Student: A glutamine in one loop of this target, a TlpA family protein disulfide reductase from Bacteroidota, sits right against a nanobody. How is it held?

The target is: MVYWKKIFSSFIILFITVVAAAQPKQGDQASEIALPSAKGDTIKLSSLKGKVVLLDFWASWCGPCRTANKGLAKIYDKFRDKGFEIYSVSFDDNKEDWIKAIKQDKIKWLQVNEPGKWDAKTAVDWDIYALPTTFLIDKDGLLLAMDLEGKALEKALKDLLED

The starting nanobody is: AVQLQASGGGFVQPGGSLRLSCAASGFTFALYIMGWFRQAPGKEREFVSAISSQRGITYYADSVKGRFTISRDNSKNTVYLQMNSLRAEDTATYYCAATNRSDVENEELYKYWGQGTQVTVSS

Backbone model:
Amino acid sequence: MVYWKKIFSSFIILFITVVAAAQPKQGDQASEIALPSAKGDTIKLSSLKGKVVLLDFWASWCGPCRTANKGLAKIYDKFRDKGFEIYSVSFDDNKEDWIKAIKQDKIKWLQVNEPGKWDAKTAVDWDIYALPTTFLIDKDGLLLAMDLEGKALEKALKDLLED
Amino acid sequence: AVQLQASGGGFVQPGGSLRLSCAASGFTFALYIMGWFRQAPGKEREFVSAISSQRGITYYADSVKGRFTISRDNSKNTVYLQMNSLRAEDTATYYCAATNRSDVENEELYKYWGQGTQVTVSS
């Protein structure tokens, strides 16, 4: 009876299997993003469940991103009070450039940063190889579409958010 | 009202080809994965193929890989199934359907269903 207790049978080995992150695709649950804002607070993508979310990947040095920000500002103003949020992840290495671009582009939506450009963990996990890249996420955190912009994005938001 | 209107079925000899079409209306097509299922008489409905809205990610049942090609045209709200090298075992009613979930083989997750089109492969 006592002899088998010398075999560390009370030792619980927690096997954590690390599964390679699957690249996100339409109909998948959005993978977590938890990154610091300009103020230093961590904002989780999952904290936005209950809203339709546009996940936006950009950088201050990305010319087409800067142009796209102007169109997003108009869409954000139209839908923000209807349960729409934009969660923008910047890959800027220089936080001062990031903050300056936010001011210059008059960005009013959520902003977080992860330096490293194409090697940033979130860029790898989300398979980001071009900027800008966006994902439309429903209220339950499901990926609905990729790279909707302009009238197509507005039509989708009307369908999802308006009676 | 939501409609998924499948067409392009018919009678064809073994080894022949058919192209199915499914025209969608009444929902935002770009937000949905489009799929094809089939049901032969006396059998359960089974998954055939699916295609995502963007990136063109395609899914195929093992029984149709290499013979069937799914495609979609978001400007026409239409999904297609090109069926080549048809066999008697492909005889079924083919249904198009729409889901917002990536578990594309699970028919219970499909929100909208078409009425189907008959494909008959016989010698």

Tutor: Every structure and binding effect here is a computational prediction, with no experimental measurement behind it. Numbering sequentially along each chain, rather than by an antibody scheme, that glutamine is target Q26. It hydrogen-bonds to the backbone of binder L31 and S53 and rests against binder I33. In CDR1, L31 also lies on target helix residues A156 and L160, while T28 hydrogen-bonds to target D159. CDR2 reaches target K25 and M146, and CDR3 meets target G27, D28 and L142.

Student: Suppose we introduce S53G and N100R into the binder. What happens to binding?

Tutor: Predicted binding increases, and this mutant becomes the baseline. In CDR3, N100 only grazes the target, whereas the long, positive R100 forms a salt bridge with target D138 and lies against L144. Binder G53 keeps the backbone bond to target Q26, and binder A30 gains one. The salt bridge is a plausible cause, though neither substitution is tested alone.

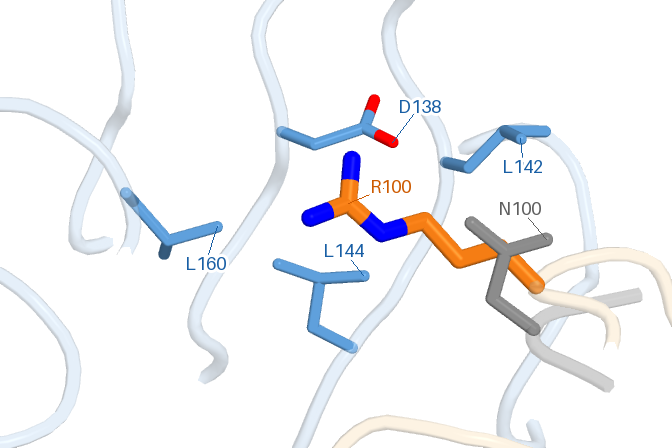
N100R near target D138, L142, L144 and L160, with the old side chain gray, the new one orange and target residues blue. Dashes in these pictures mark polar contacts in a single prediction; the text counts only contacts that most of the models share.

Student: Tell me what L31V with Y32R does to affinity.

Tutor: It lowers predicted affinity sharply, leaving no reliable pose. In the baseline, binder L31 rests on target L144 and L160, while Y32 just brushes target Q26. A shorter valine may fall short of that hydrophobic patch, or arginine may be unwelcome beside it.

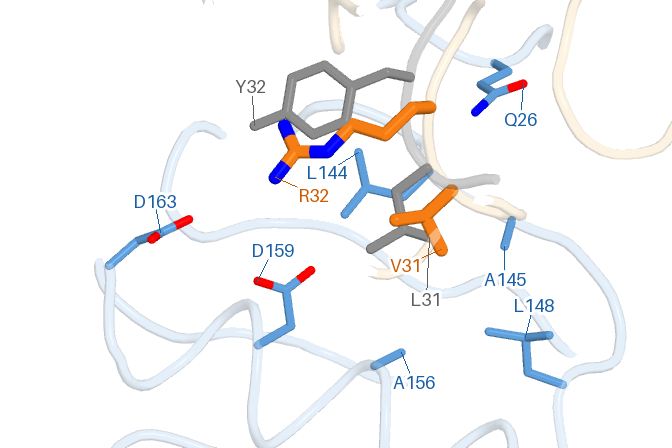
L31V and Y32R with target Q26, L144, A156 and D159.

Student: How would you characterise the impact of T28R and Q54V on the bound state?

Tutor: The modelled bound state is greatly destabilised, with no dependable placement of the binder. Arginine is much longer than the threonine that bonds to target D159. In CDR2, valine lacks the amide with which Q54 can bond to the backbone of target M146. Either change could be responsible.

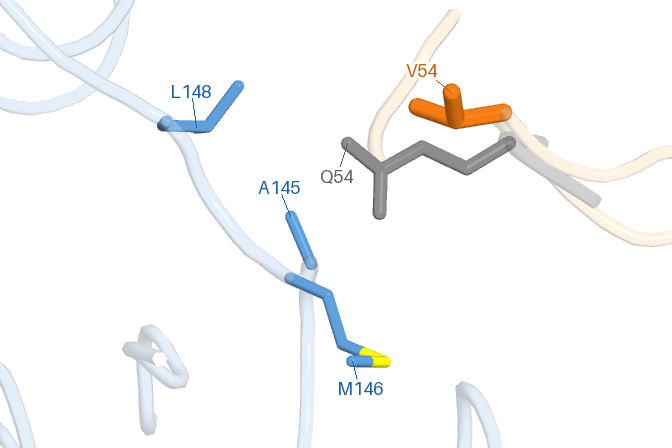
Q54V laid onto the baseline pose beside target A145, M146 and L148.

Student: Summarise the binding consequence of T28D alone.

Tutor: Greatly reduced binding is predicted, again without a trustworthy pose. Aspartate would put a negative charge beside target D159, where threonine donates a hydrogen bond. Losing that bond and adding repulsion is the likely explanation.

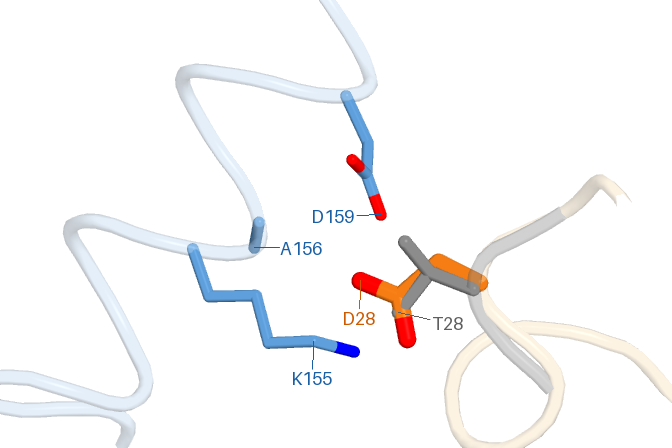
T28D laid onto the baseline pose beside target K155, A156 and D159.

Student: What happens to binding if we introduce R55G?

Tutor: Predicted binding stays about the same, and the baseline keeps R55. This CDR2 arginine hydrogen-bonds to target Q23, while glycine makes no lasting contact. Binder A30 also loses its backbone bond to target Q26, so both bonds appear dispensable here.

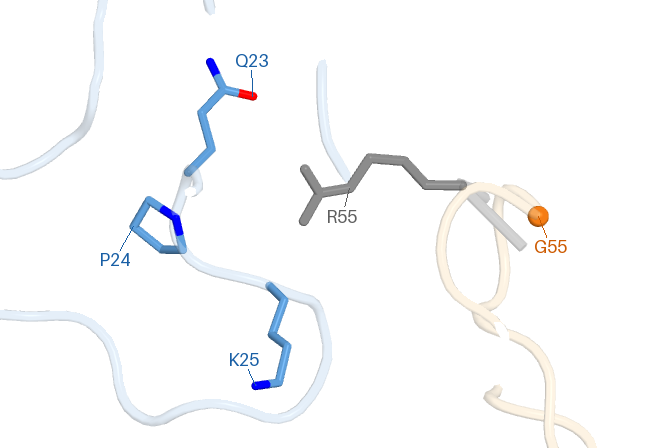
R55G with target Q23, P24 and K25.

Student: What do L31H and Q54F do to affinity?

Tutor: They lower computed affinity greatly, and no convincing pose emerges. Histidine brings a polar ring to the spot facing target L144 and L160. Phenylalanine cannot make glutamine's side-chain bond to the backbone of target M146. This mutant cannot tell us which matters more.

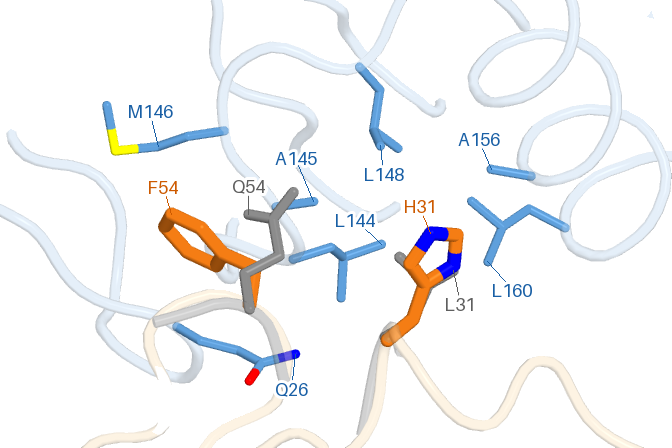
Q54F and L31H laid onto the baseline pose near target Q26, L144, M146 and L160.

Student: How do A30Y and R101L affect the bound state?

Tutor: It is predicted to be destabilised. Yet binder Y30 keeps the backbone bond to target Q26, touches L148 and bonds to the backbone of A152. Binder L101 lies on target L142, as R101 does. The contacts do not explain the decline.

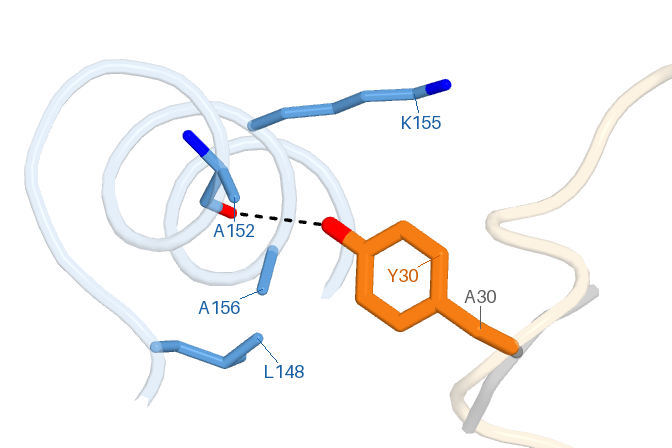
A30Y with target L148, A152, K155 and A156.

Student: Sum up the consequence of L31M with R100G.

Tutor: Much weaker binding is expected, and the pose is unresolved. Glycine removes the side chain that pairs with target D138 and covers L144. Methionine stays hydrophobic but may fit target L144 and L160 less snugly than leucine. Their separate effects are unknown.

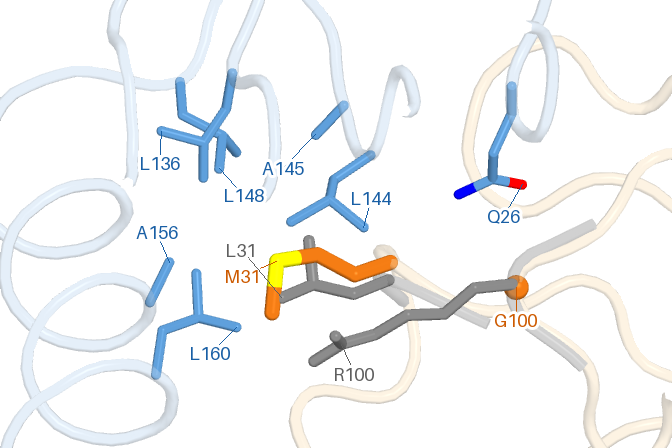
L31M and R100G with target Q26, L136, L144 and L160.

Student: Say we introduce G53N and R101G. What happens to binding?

Tutor: Predicted binding decreases steeply, with no credible pose. Binder G53 brings its backbone close to target Q26, where asparagine might be crowded. R101G removes the side chain resting on target L142. Either or both could hurt.

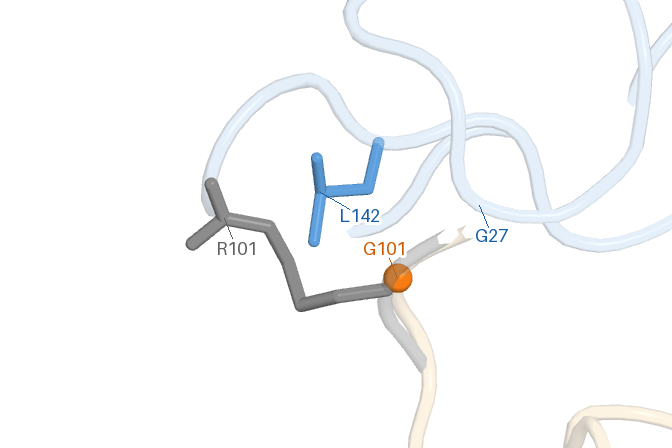
R101G laid onto the baseline pose beside target G27 and L142.

Student: Tell me what Y32L does to affinity.

Tutor: It raises predicted affinity, so Y32L joins S53G and N100R in the baseline. Leucine, like tyrosine, only skims target Q26, and the changes lie elsewhere. Binder F27 now rests on target D159 and L160, and binder L31 regains target A156. Meanwhile, binder T28 and I57 lose their packing on target D159 and K25, respectively. The smaller residue may let CDR1 settle better against the helix.

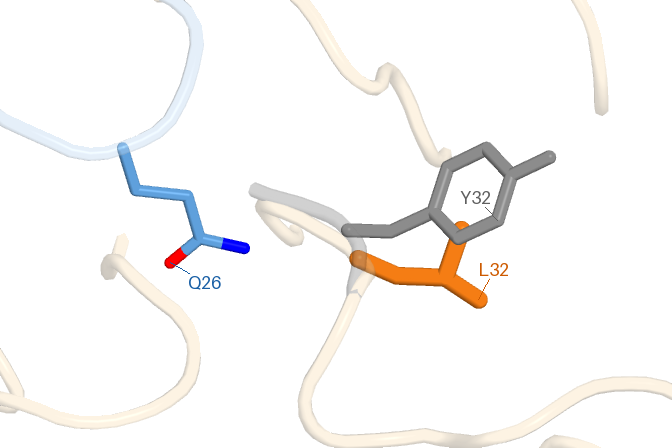
Y32L with target Q26.

Student: What is the impact of F27I and Y112K on the bound state?

Tutor: The computed bound state is strongly destabilised. The ring of binder F27 covers target D159 and L160, but isoleucine scarcely reaches K155 and D159. In CDR3, K112 loses tyrosine's faint contact with target D163. Lost packing on the helix seems the likelier cause, though it is not isolated.

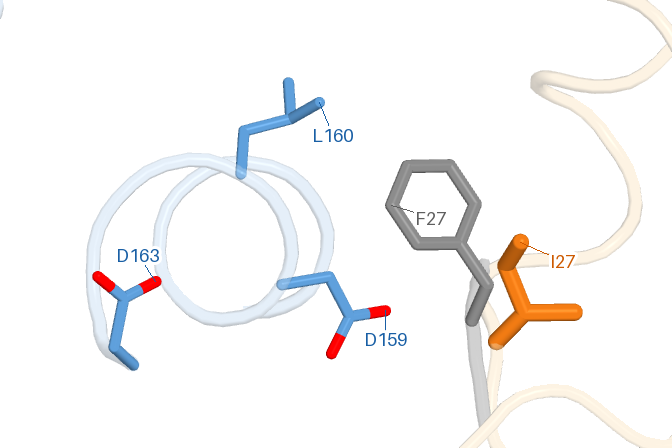
F27I with target D159, L160 and D163.

Student: Summarise what S52Y with R101K means for binding.

Tutor: Essentially unaltered binding is predicted, so the baseline stands. Binder S52 hardly meets target Q26, whereas tyrosine lies against both K25 and Q26. Binder K101 keeps arginine's contact with target L142. Both substitutions may be neutral, or their effects may cancel.

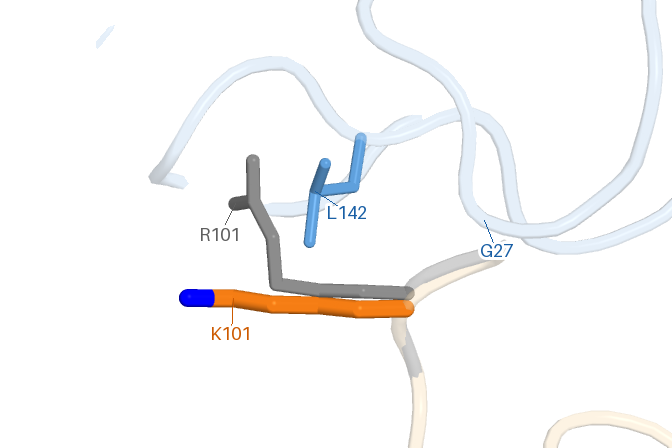
R101K with target G27 and L142.

Student: If we introduce L31K and L32Q, what happens to binding?

Tutor: Modelled binding decreases greatly, and the binder finds no reliable position. L31 sits among target L144, A156 and L160, where burying lysine's charge would probably be costly. Glutamine also replaces the leucine favored at binder position 32, so it may share the blame.

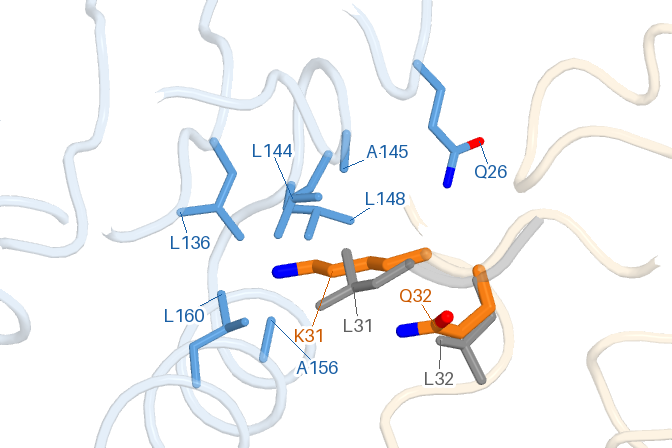
L31K and L32Q laid onto the baseline pose near target Q26, L144, A156 and L160.

Student: What do T28V and L32K do to affinity?

Tutor: They lower predicted affinity by a wide margin. In this baseline, binder T28 hydrogen-bonds to target K155 and D159. Valine, similar in size but without a hydroxyl, touches both and bonds to neither. Binder K32 only grazes target Q26 and D159, and binder F27 loses its packing on the helix. The missing bonds and the disturbed CDR1 may both contribute.

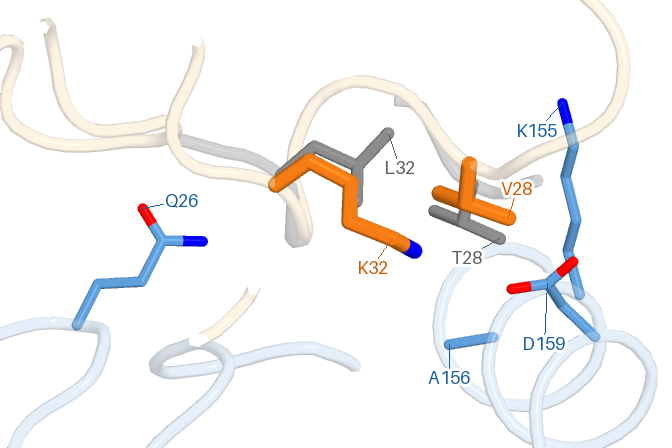
T28V and L32K with target Q26, K155, A156 and D159.

Student: How would you characterise the bound state with S52L and Q54F?

Tutor: It is predicted to be stabilised, and both substitutions enter the baseline. Binder L52 lies against target K25 and Q26, which serine largely misses. Binder F54 gives up the bond to target M146 but spreads across Q26, L143, L144, A145 and M146, while its backbone bonds to Q26. Binder R55 gains a bond to the backbone of target P24, although F27 loses target L160.

An aromatic ring plausibly suits that hydrophobic strand, but the credit belongs to the pair. The result also suggests that L31H is the trouble in the earlier Q54F mutant, though the backgrounds differ.

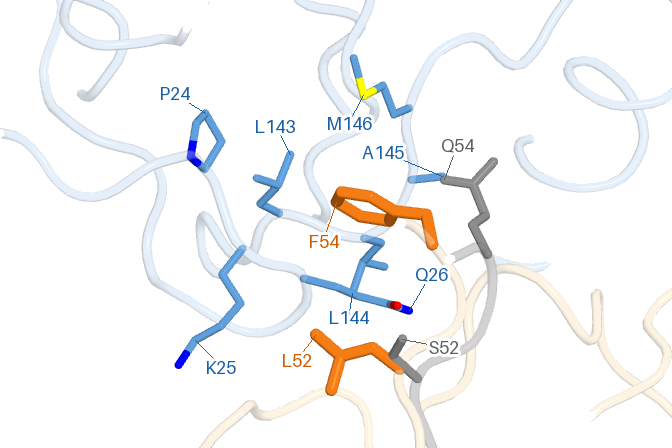
Q54F and S52L with target K25, Q26 and L143 through M146.

Student: Summarise the binding consequence of L52V with G53Y.

Tutor: Reduced binding is predicted. The shorter binder V52 keeps target Q26 but loses K25. Binder Y53 retains the backbone bond to target Q26 without adding a contact, and binder L31 loses its own bond to that glutamine. Shorter reach, added bulk or both may unsettle the fit around this loop.

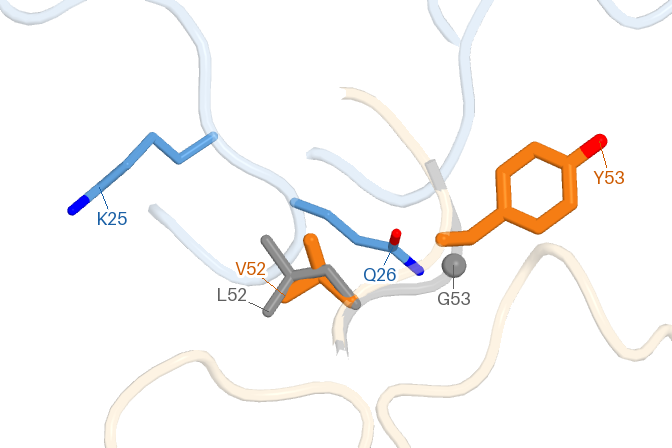
L52V and G53Y with target K25 and Q26.

Student: Which design ranks best overall?

Tutor: The one carrying Y32L, S52L, S53G, Q54F and N100R. It is predicted to bind far better than the start, with moderate confidence in the modelled interface.

Its sequence is: AVQLQASGGGFVQPGGSLRLSCAASGFTFALLIMGWFRQAPGKEREFVSAILGFRGITYYADSVKGRFTISRDNSKNTVYLQMNSLRAEDTATYYCAATRRSDVENEELYKYWGQGTQVTVSS

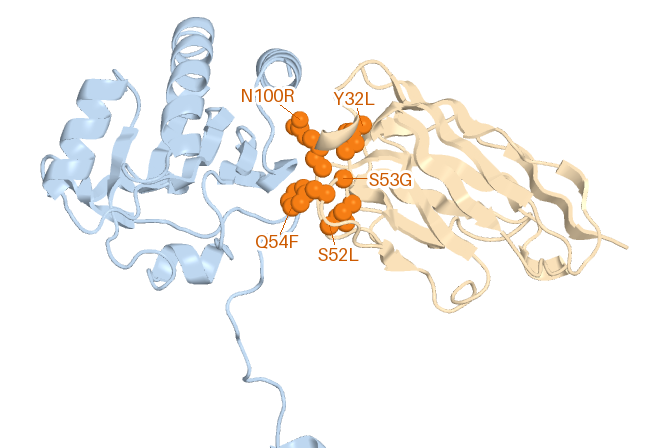
The whole final complex, with the target pale blue, the binder pale orange and side chains that differ from the start as orange spheres.

Student: So what does this target want from a binder?

Tutor: Against the target helix, the predictions favor an aromatic F27, a hydrogen-bonding T28 beside target D159, and L31 in the hydrophobic patch of target L144, A156 and L160. Leucine beats tyrosine at binder position 32, apparently indirectly. In CDR2, they favor a hydrophobic L52 and a small G53 around target Q26, with F54 across the strand from target L143 to M146. In CDR3, the best design has a positive R100 pairing with target D138 and D163, a long R101 over target L142, and S102 bonding to target G27 and D28.

The clearest thing to avoid is a negative charge at binder position 28. Mutants that replace L31, shrink F27, enlarge G53, or cut R100 or R101 to glycine also fare poorly in the predictions, though each carries a second substitution. Extra contacts alone are no guarantee of better predicted binding.